# Editing a minibinder against the RelE toxin

An arginine projects from a helix of the addiction module toxin RelE from Actinoplanes, beside a strand and a patch of hydrophobic side chains. A 90-residue minibinder was modelled against this site.

Target: MRLNSGVTRMNKQPDPTPATWTIEVCKTRAGREPFTTFLSSLNPYQRAIAATAIRTVLATRGHAVCETEWGKPLGKGLYEFRVRRTLAAICSEAGIEPPSGIPGGGRVLLRVFFVAYGDRIVLLLGGYNKGRDPSRFRQLREIRRARSILREFRRDQ

Starting binder: MTIYEKIDNLIEEFEENAKKLGLSEEGKEIALKYLYKFKEILEELGENQLMKVLSESTKLEHKAPPEVKEVVAKYHARFIEELAEHMSKN

Predicted complex (target, then binder):
């Protein structure tokens, strides 16, 4: 039986504050890092938004992001982390003050693919900029790439 | 202002407000250790290694004692925000 939002203390000893999830970037057998390649394709503002969202939301919640609009299970252990906020909105939802001087913050639409494994580890498999290419065909291609990377990772486990 | 100076300013802010955050003197010293460990990671990896610094800092936070884990995580998140913003200008 699971309680909605933070009223768990009445049913049993509350768990300690959840441990932060460890963030890792997948390296393929060929030595490539597809998530690093994805970040390199973004402008500096988009990179800042992606990193901030990963640190403040994904690293805090792991695959539980899929209980909210931040995530979507794609099946077979593959997850999608969905960044569609300004930097200010991300910081506000996390209870963190954004640094001053951030360049103007248009909306960003990014997708980050990940798997959860081990002792609360998020492995980043790749991503794409949905804001630049919203087509369904591009989305399906990127999911297929993430599944291929995940399949390779699992063989090496 | 360098990223290291920005991080130093945040560490100074933490030191000035540790009692208001509910930390004992022992908790303050432990948390400071973890804030400085972030700075060591940044110095070793370099400020152009955003995701590696992020990854290593999450490993530190995972290991932090429960009494300081939330404070450490929040300040490390602020350091990552500053680093990401700093890099956005390049």

Structures and outcomes alike came from computational prediction, not from an assay.

The binder initially presented its third and fourth helices. Its L50, M51 and L54 lay on the target's hydrophobic patch, its S55 and T58 hydrogen-bonded to the backbone of target I23, and its E61 formed a salt bridge with the arginine, target R55. Each design made one edit to the working design, the best so far, and edits were dropped unless stated otherwise.

## 1. K to E at position 69

Predicted affinity fell sharply with K to E at position 69. The lysine, in helix 4, had only grazed target P18, and the variant could not be placed reliably. Charge reversal may have mattered, but so faint a contact did not explain the result.

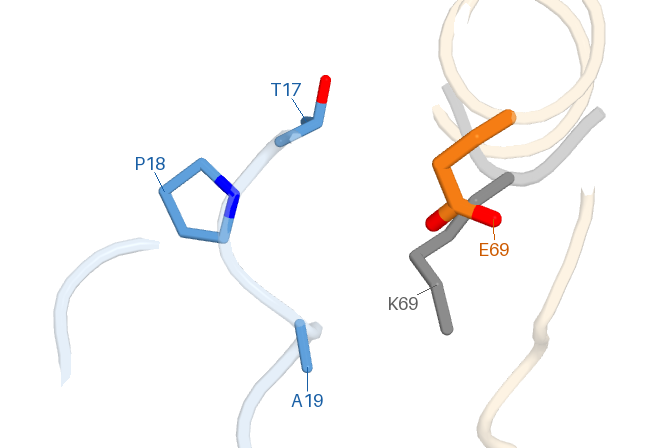
K to E at position 69, overlaid on the earlier pose near target T17, P18 and A19, with the old side chain gray, the new one orange and target residues blue. In every panel, a dashed line is a polar contact in that particular model; the text goes by what most predictions agree on, which may be fewer bonds.

## 2. H to G at position 62

Modelled binding deteriorated greatly after H to G at position 62. This helix 3 histidine had hydrogen-bonded to the backbone of target T20 and rested against D119 and R120. Glycine merely brushed A19, and binder T58 lost its bond to target I23. Glycine's flexibility may have unsettled the helix.

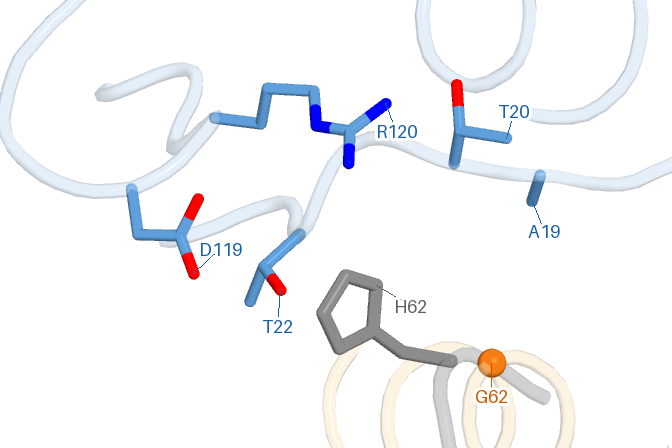
H to G at position 62, with target A19, T20, D119 and R120.

## 3. H to V at position 62

The verdict on H to V at position 62 was a large predicted loss. Valine kept no steady contact, the binder shifted, and its E61 lost the salt bridge to target R55. Branched close to the backbone, valine is also a poor helix former, which could link this result to glycine's.

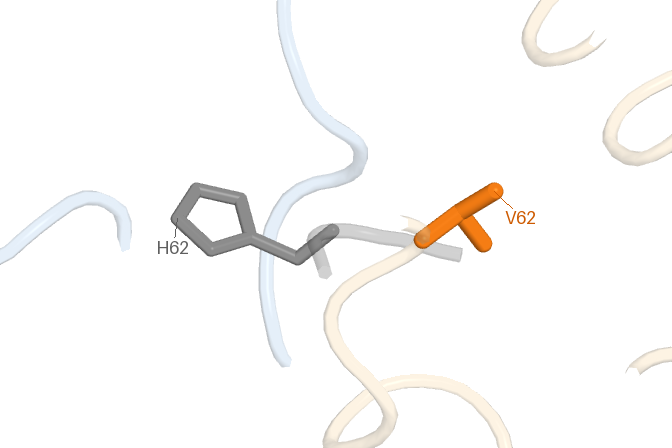
H to V at position 62, with the old binder overlaid on the new pose and no target residue near enough to draw.

## 4. E to L at position 82

The complex bearing E to L at position 82 was predicted to be looser. Neither side chain at this helix 4 position touched the target steadily, yet binder T58 lost its hold on target T22 and I23. Any effect was presumably indirect.

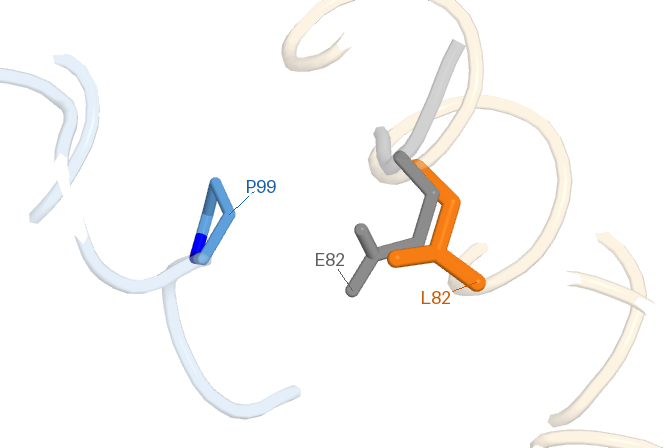
E to L at position 82, near target P99.

## 5. E to Y at position 70

E to Y at position 70 appeared highly detrimental to predicted binding. Glutamate had scarcely reached target T17 from helix 4, whereas tyrosine lay against D15 and P18. Meanwhile binder L54 lost contact with target A51 and R55, suggesting that peripheral packing came at the expense of the centre.

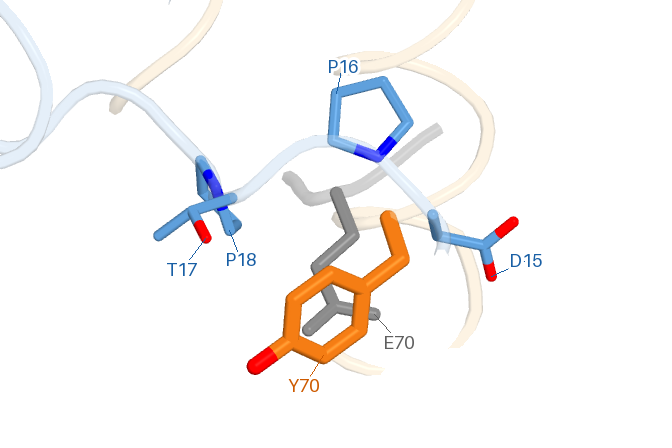
E to Y at position 70, with target D15, T17 and P18.

## 6. S to K at position 55

The modelling suggested that S to K at position 55 greatly loosened binding. The helix 3 serine had hydrogen-bonded to the backbone of target I23, and with lysine no dependable pose emerged. A long side chain probably did not fit where a short hydroxyl had met the strand.

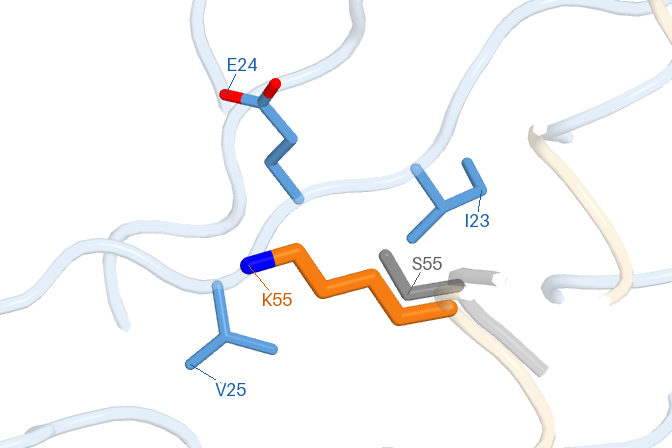
S to K at position 55, overlaid on the earlier pose beside target I23, E24 and V25.

## 7. T to F at position 58

Expected affinity dropped steeply with T to F at position 58. One helical turn beyond binder S55, threonine had touched target T22 and bonded to the I23 backbone. Phenylalanine left the binder's placement uncertain, plausibly because it added bulk and removed the hydroxyl.

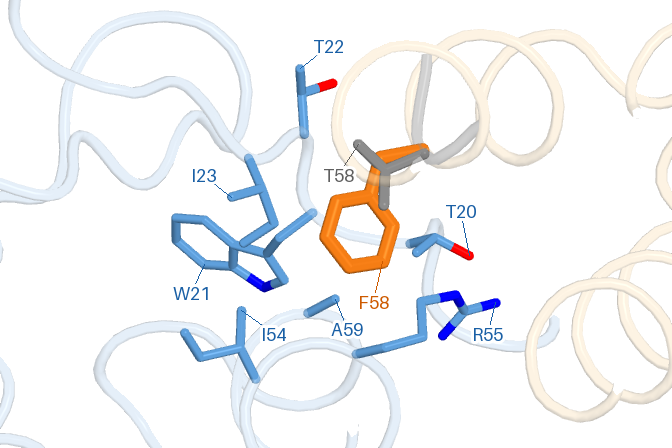
T to F at position 58, overlaid on the earlier pose near target T22, I23 and R55.

## 8. E to N at position 70

Computed binding became much worse after E to N at position 70. Asparagine reached target D15, while binder T58 lost contact with target T22 and binder A77 with R55. Since tyrosine also fared badly, bulk alone seemed an unlikely cause. Both edits removed a negative charge and added contact with D15.

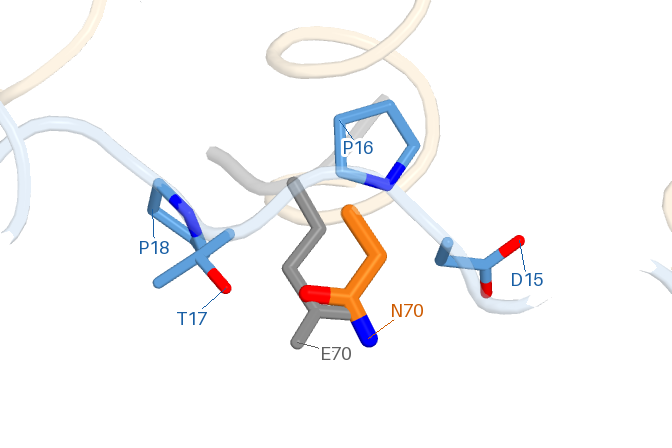
E to N at position 70, with target D15, T17 and P18.

## 9. T to W at position 58

T to W at position 58 was judged very damaging to predicted binding. Like phenylalanine, tryptophan yielded no trustworthy pose, reinforcing the inference that an aromatic ring could not replace the small threonine against the target strand.

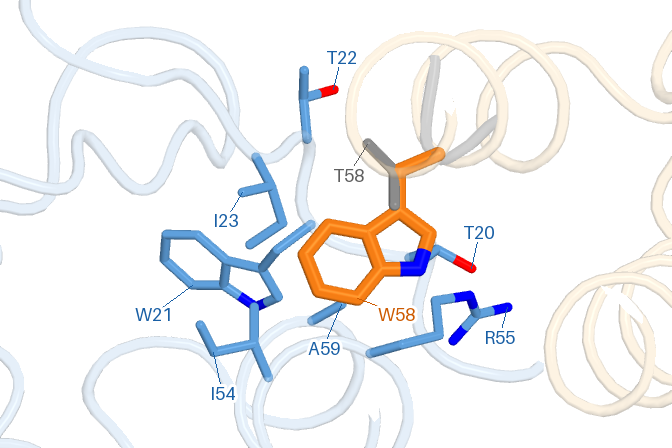
T to W at position 58, overlaid on the earlier pose near target T22, I23 and R55.

## 10. R to I at position 78

With R to I at position 78, the modelled complex was likely far looser. The helix 4 arginine had made no lasting contact, and isoleucine only skimmed target I96. Binder T58 again lost its bond to target I23, though the local contacts did not show why.

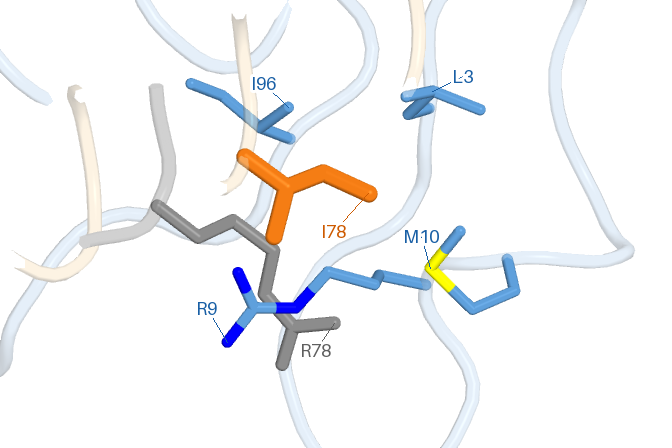
R to I at position 78, with target R9, M10 and I96.

## 11. E to Y at position 81

E to Y at position 81 appeared inconsequential for predicted binding. Glutamate, in helix 4, had lightly touched target T52, T56 and I96, while tyrosine settled against L87, P99 and I102. The ring found room, but its extra contacts brought no evident advantage.

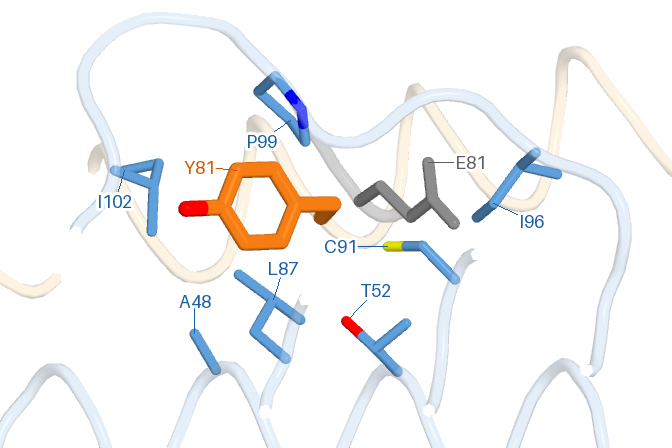
E to Y at position 81, with target T52, L87, P99 and I102.

## 12. E to M at position 85

The modelled complex suggested that E to M at position 85 tightened binding, and the edit entered the working design. Glutamate had grazed target P99 and S100 from helix 4. Methionine packed against P44, A48 and I102, a nonpolar surface that probably suited its flexible, uncharged chain. Binder R78 also gained contact with target I96 and E97, although binder A73 and A77 lost theirs with R55.

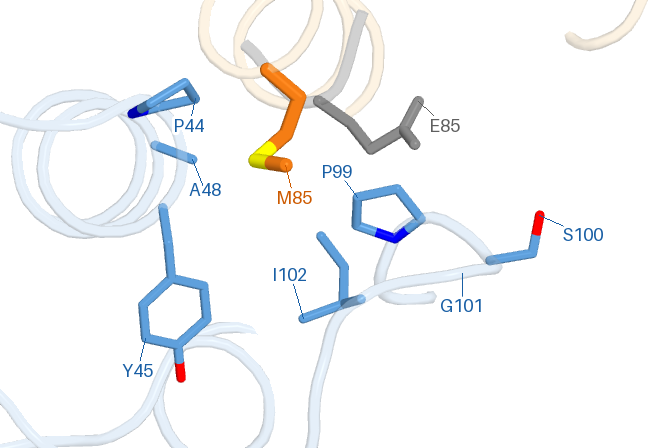
E to M at position 85, with target P44, A48, P99 and I102.

## 13. H to R at position 76

Against the new working design, predicted affinity decreased severely with H to R at position 76. The helix 4 histidine had just reached target R55, and the variant had no reliable pose. Repulsion between two arginines was a plausible cause.

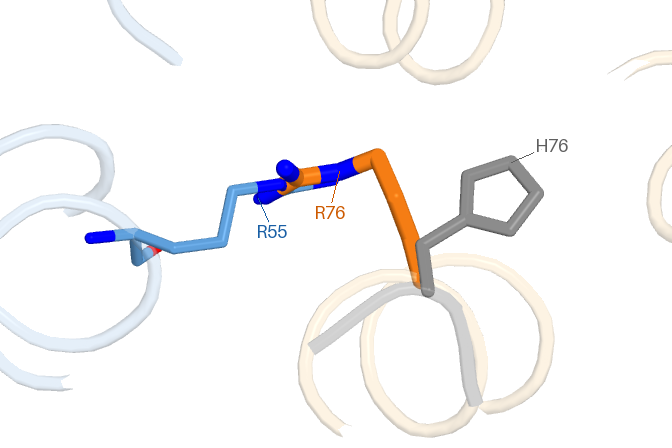
H to R at position 76, overlaid on the earlier pose beside target R55.

## 14. M to S at position 51

Modelled binding deteriorated after M to S at position 51. From helix 3, methionine had covered target V25, F35 and L39. Serine kept only F35 among these and added a hydrogen bond to T36, which apparently could not repay the lost hydrophobic packing.

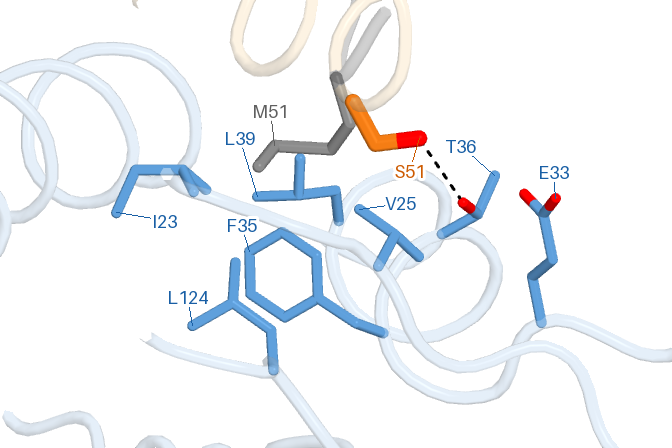
M to S at position 51, with target V25, F35, T36 and L39.

## 15. S to M at position 55

The prediction for S to M at position 55 was strongly unfavorable. Methionine rested on target I23 and V25 but gave up serine's bond to the I23 backbone. Together with the lysine result, this suggested a need for a short hydrogen-bonding side chain.

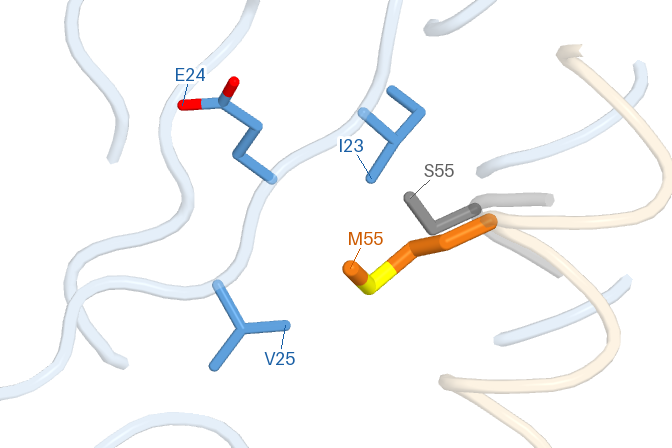
S to M at position 55, beside target I23, E24 and V25.

## 16. H to A at position 62

The complex bearing H to A at position 62 was predicted to be tighter, so the working design took this edit too. By now histidine only packed against target T20. Alanine kept that contact, and binder S57 gained a backbone hydrogen bond with target R55. Unlike glycine and valine, alanine strongly favors helices, which might explain the contrast, though those edits were tested before M85 was present.

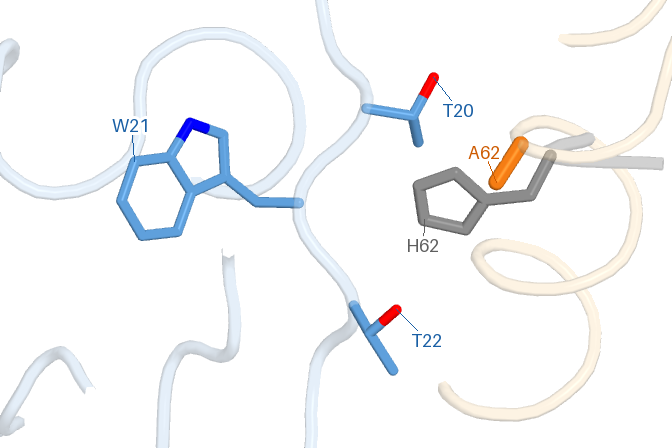
H to A at position 62, with target T20, W21 and T22.

## 17. E to V at position 81

E to V at position 81 appeared to leave predicted binding about the same. Glutamate now lay against target P98 and P99, and valine met T52, C91 and P99. Binder H76 gained a bond to target R55 while binder L54 lost packing, so the changes may have cancelled. Position 81 again seemed tolerant.

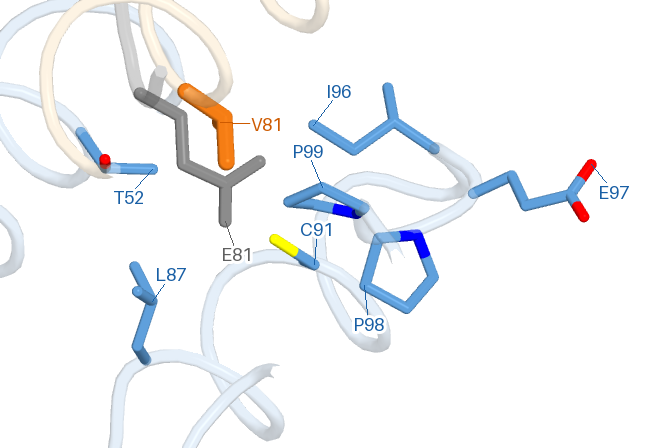
E to V at position 81, with target T52, C91, P98 and P99.

## 18. S to W at position 88

The modelling suggested that S to W at position 88 loosened binding. Serine, at the end of helix 4, had touched target P44. Tryptophan kept that contact and added P103, so the contacts alone did not explain the loss.

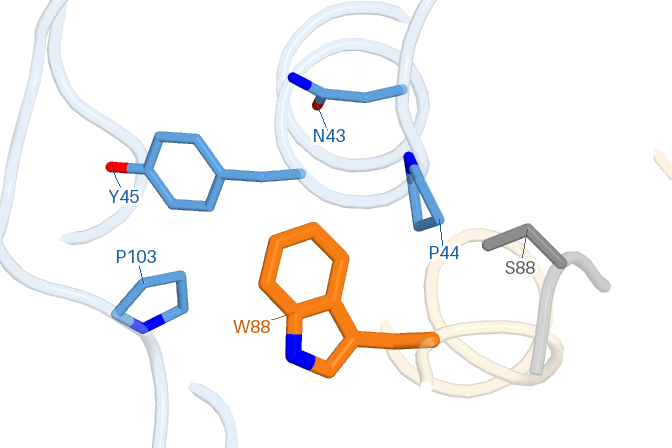
S to W at position 88, with the old binder overlaid on the new pose near target P44 and P103.

## What this target wants from a binder

The best design combined E to M at position 85 with H to A at position 62. Its interface was modelled with confidence, and its predicted binding was far better than the starting binder's.

Final binder: MTIYEKIDNLIEEFEENAKKLGLSEEGKEIALKYLYKFKEILEELGENQLMKVLSESTKLEAKAPPEVKEVVAKYHARFIEELAMHMSKN

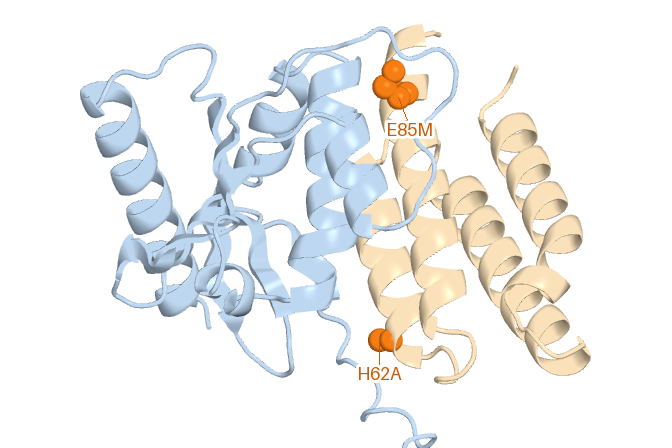
The final complex, with the target pale blue, the binder pale orange and the side chains that differ from the start as orange spheres.

The predictions favored hydrophobic packing in two places: binder M51 on target V25, F35 and L39, and binder M85 on target A48 and I102. At the target strand, they favored the small hydroxyl side chains of binder S55 and T58, both bonded to the I23 backbone, with alanine nearby at binder position 62. Binder L54 packed against target R55, and binder S57 and E61 made polar contacts with it, although these three positions were never edited.

The predictions disfavored long or aromatic replacements at binder positions 55 and 58, serine at 51, glycine or valine at 62, and arginine at 76, next to target R55. They also favored leaving binder K69, E70, R78, E82 and S88 alone, while position 81 tolerated both replacements tried. Added contacts at the rim were not by themselves a sign of better predicted binding.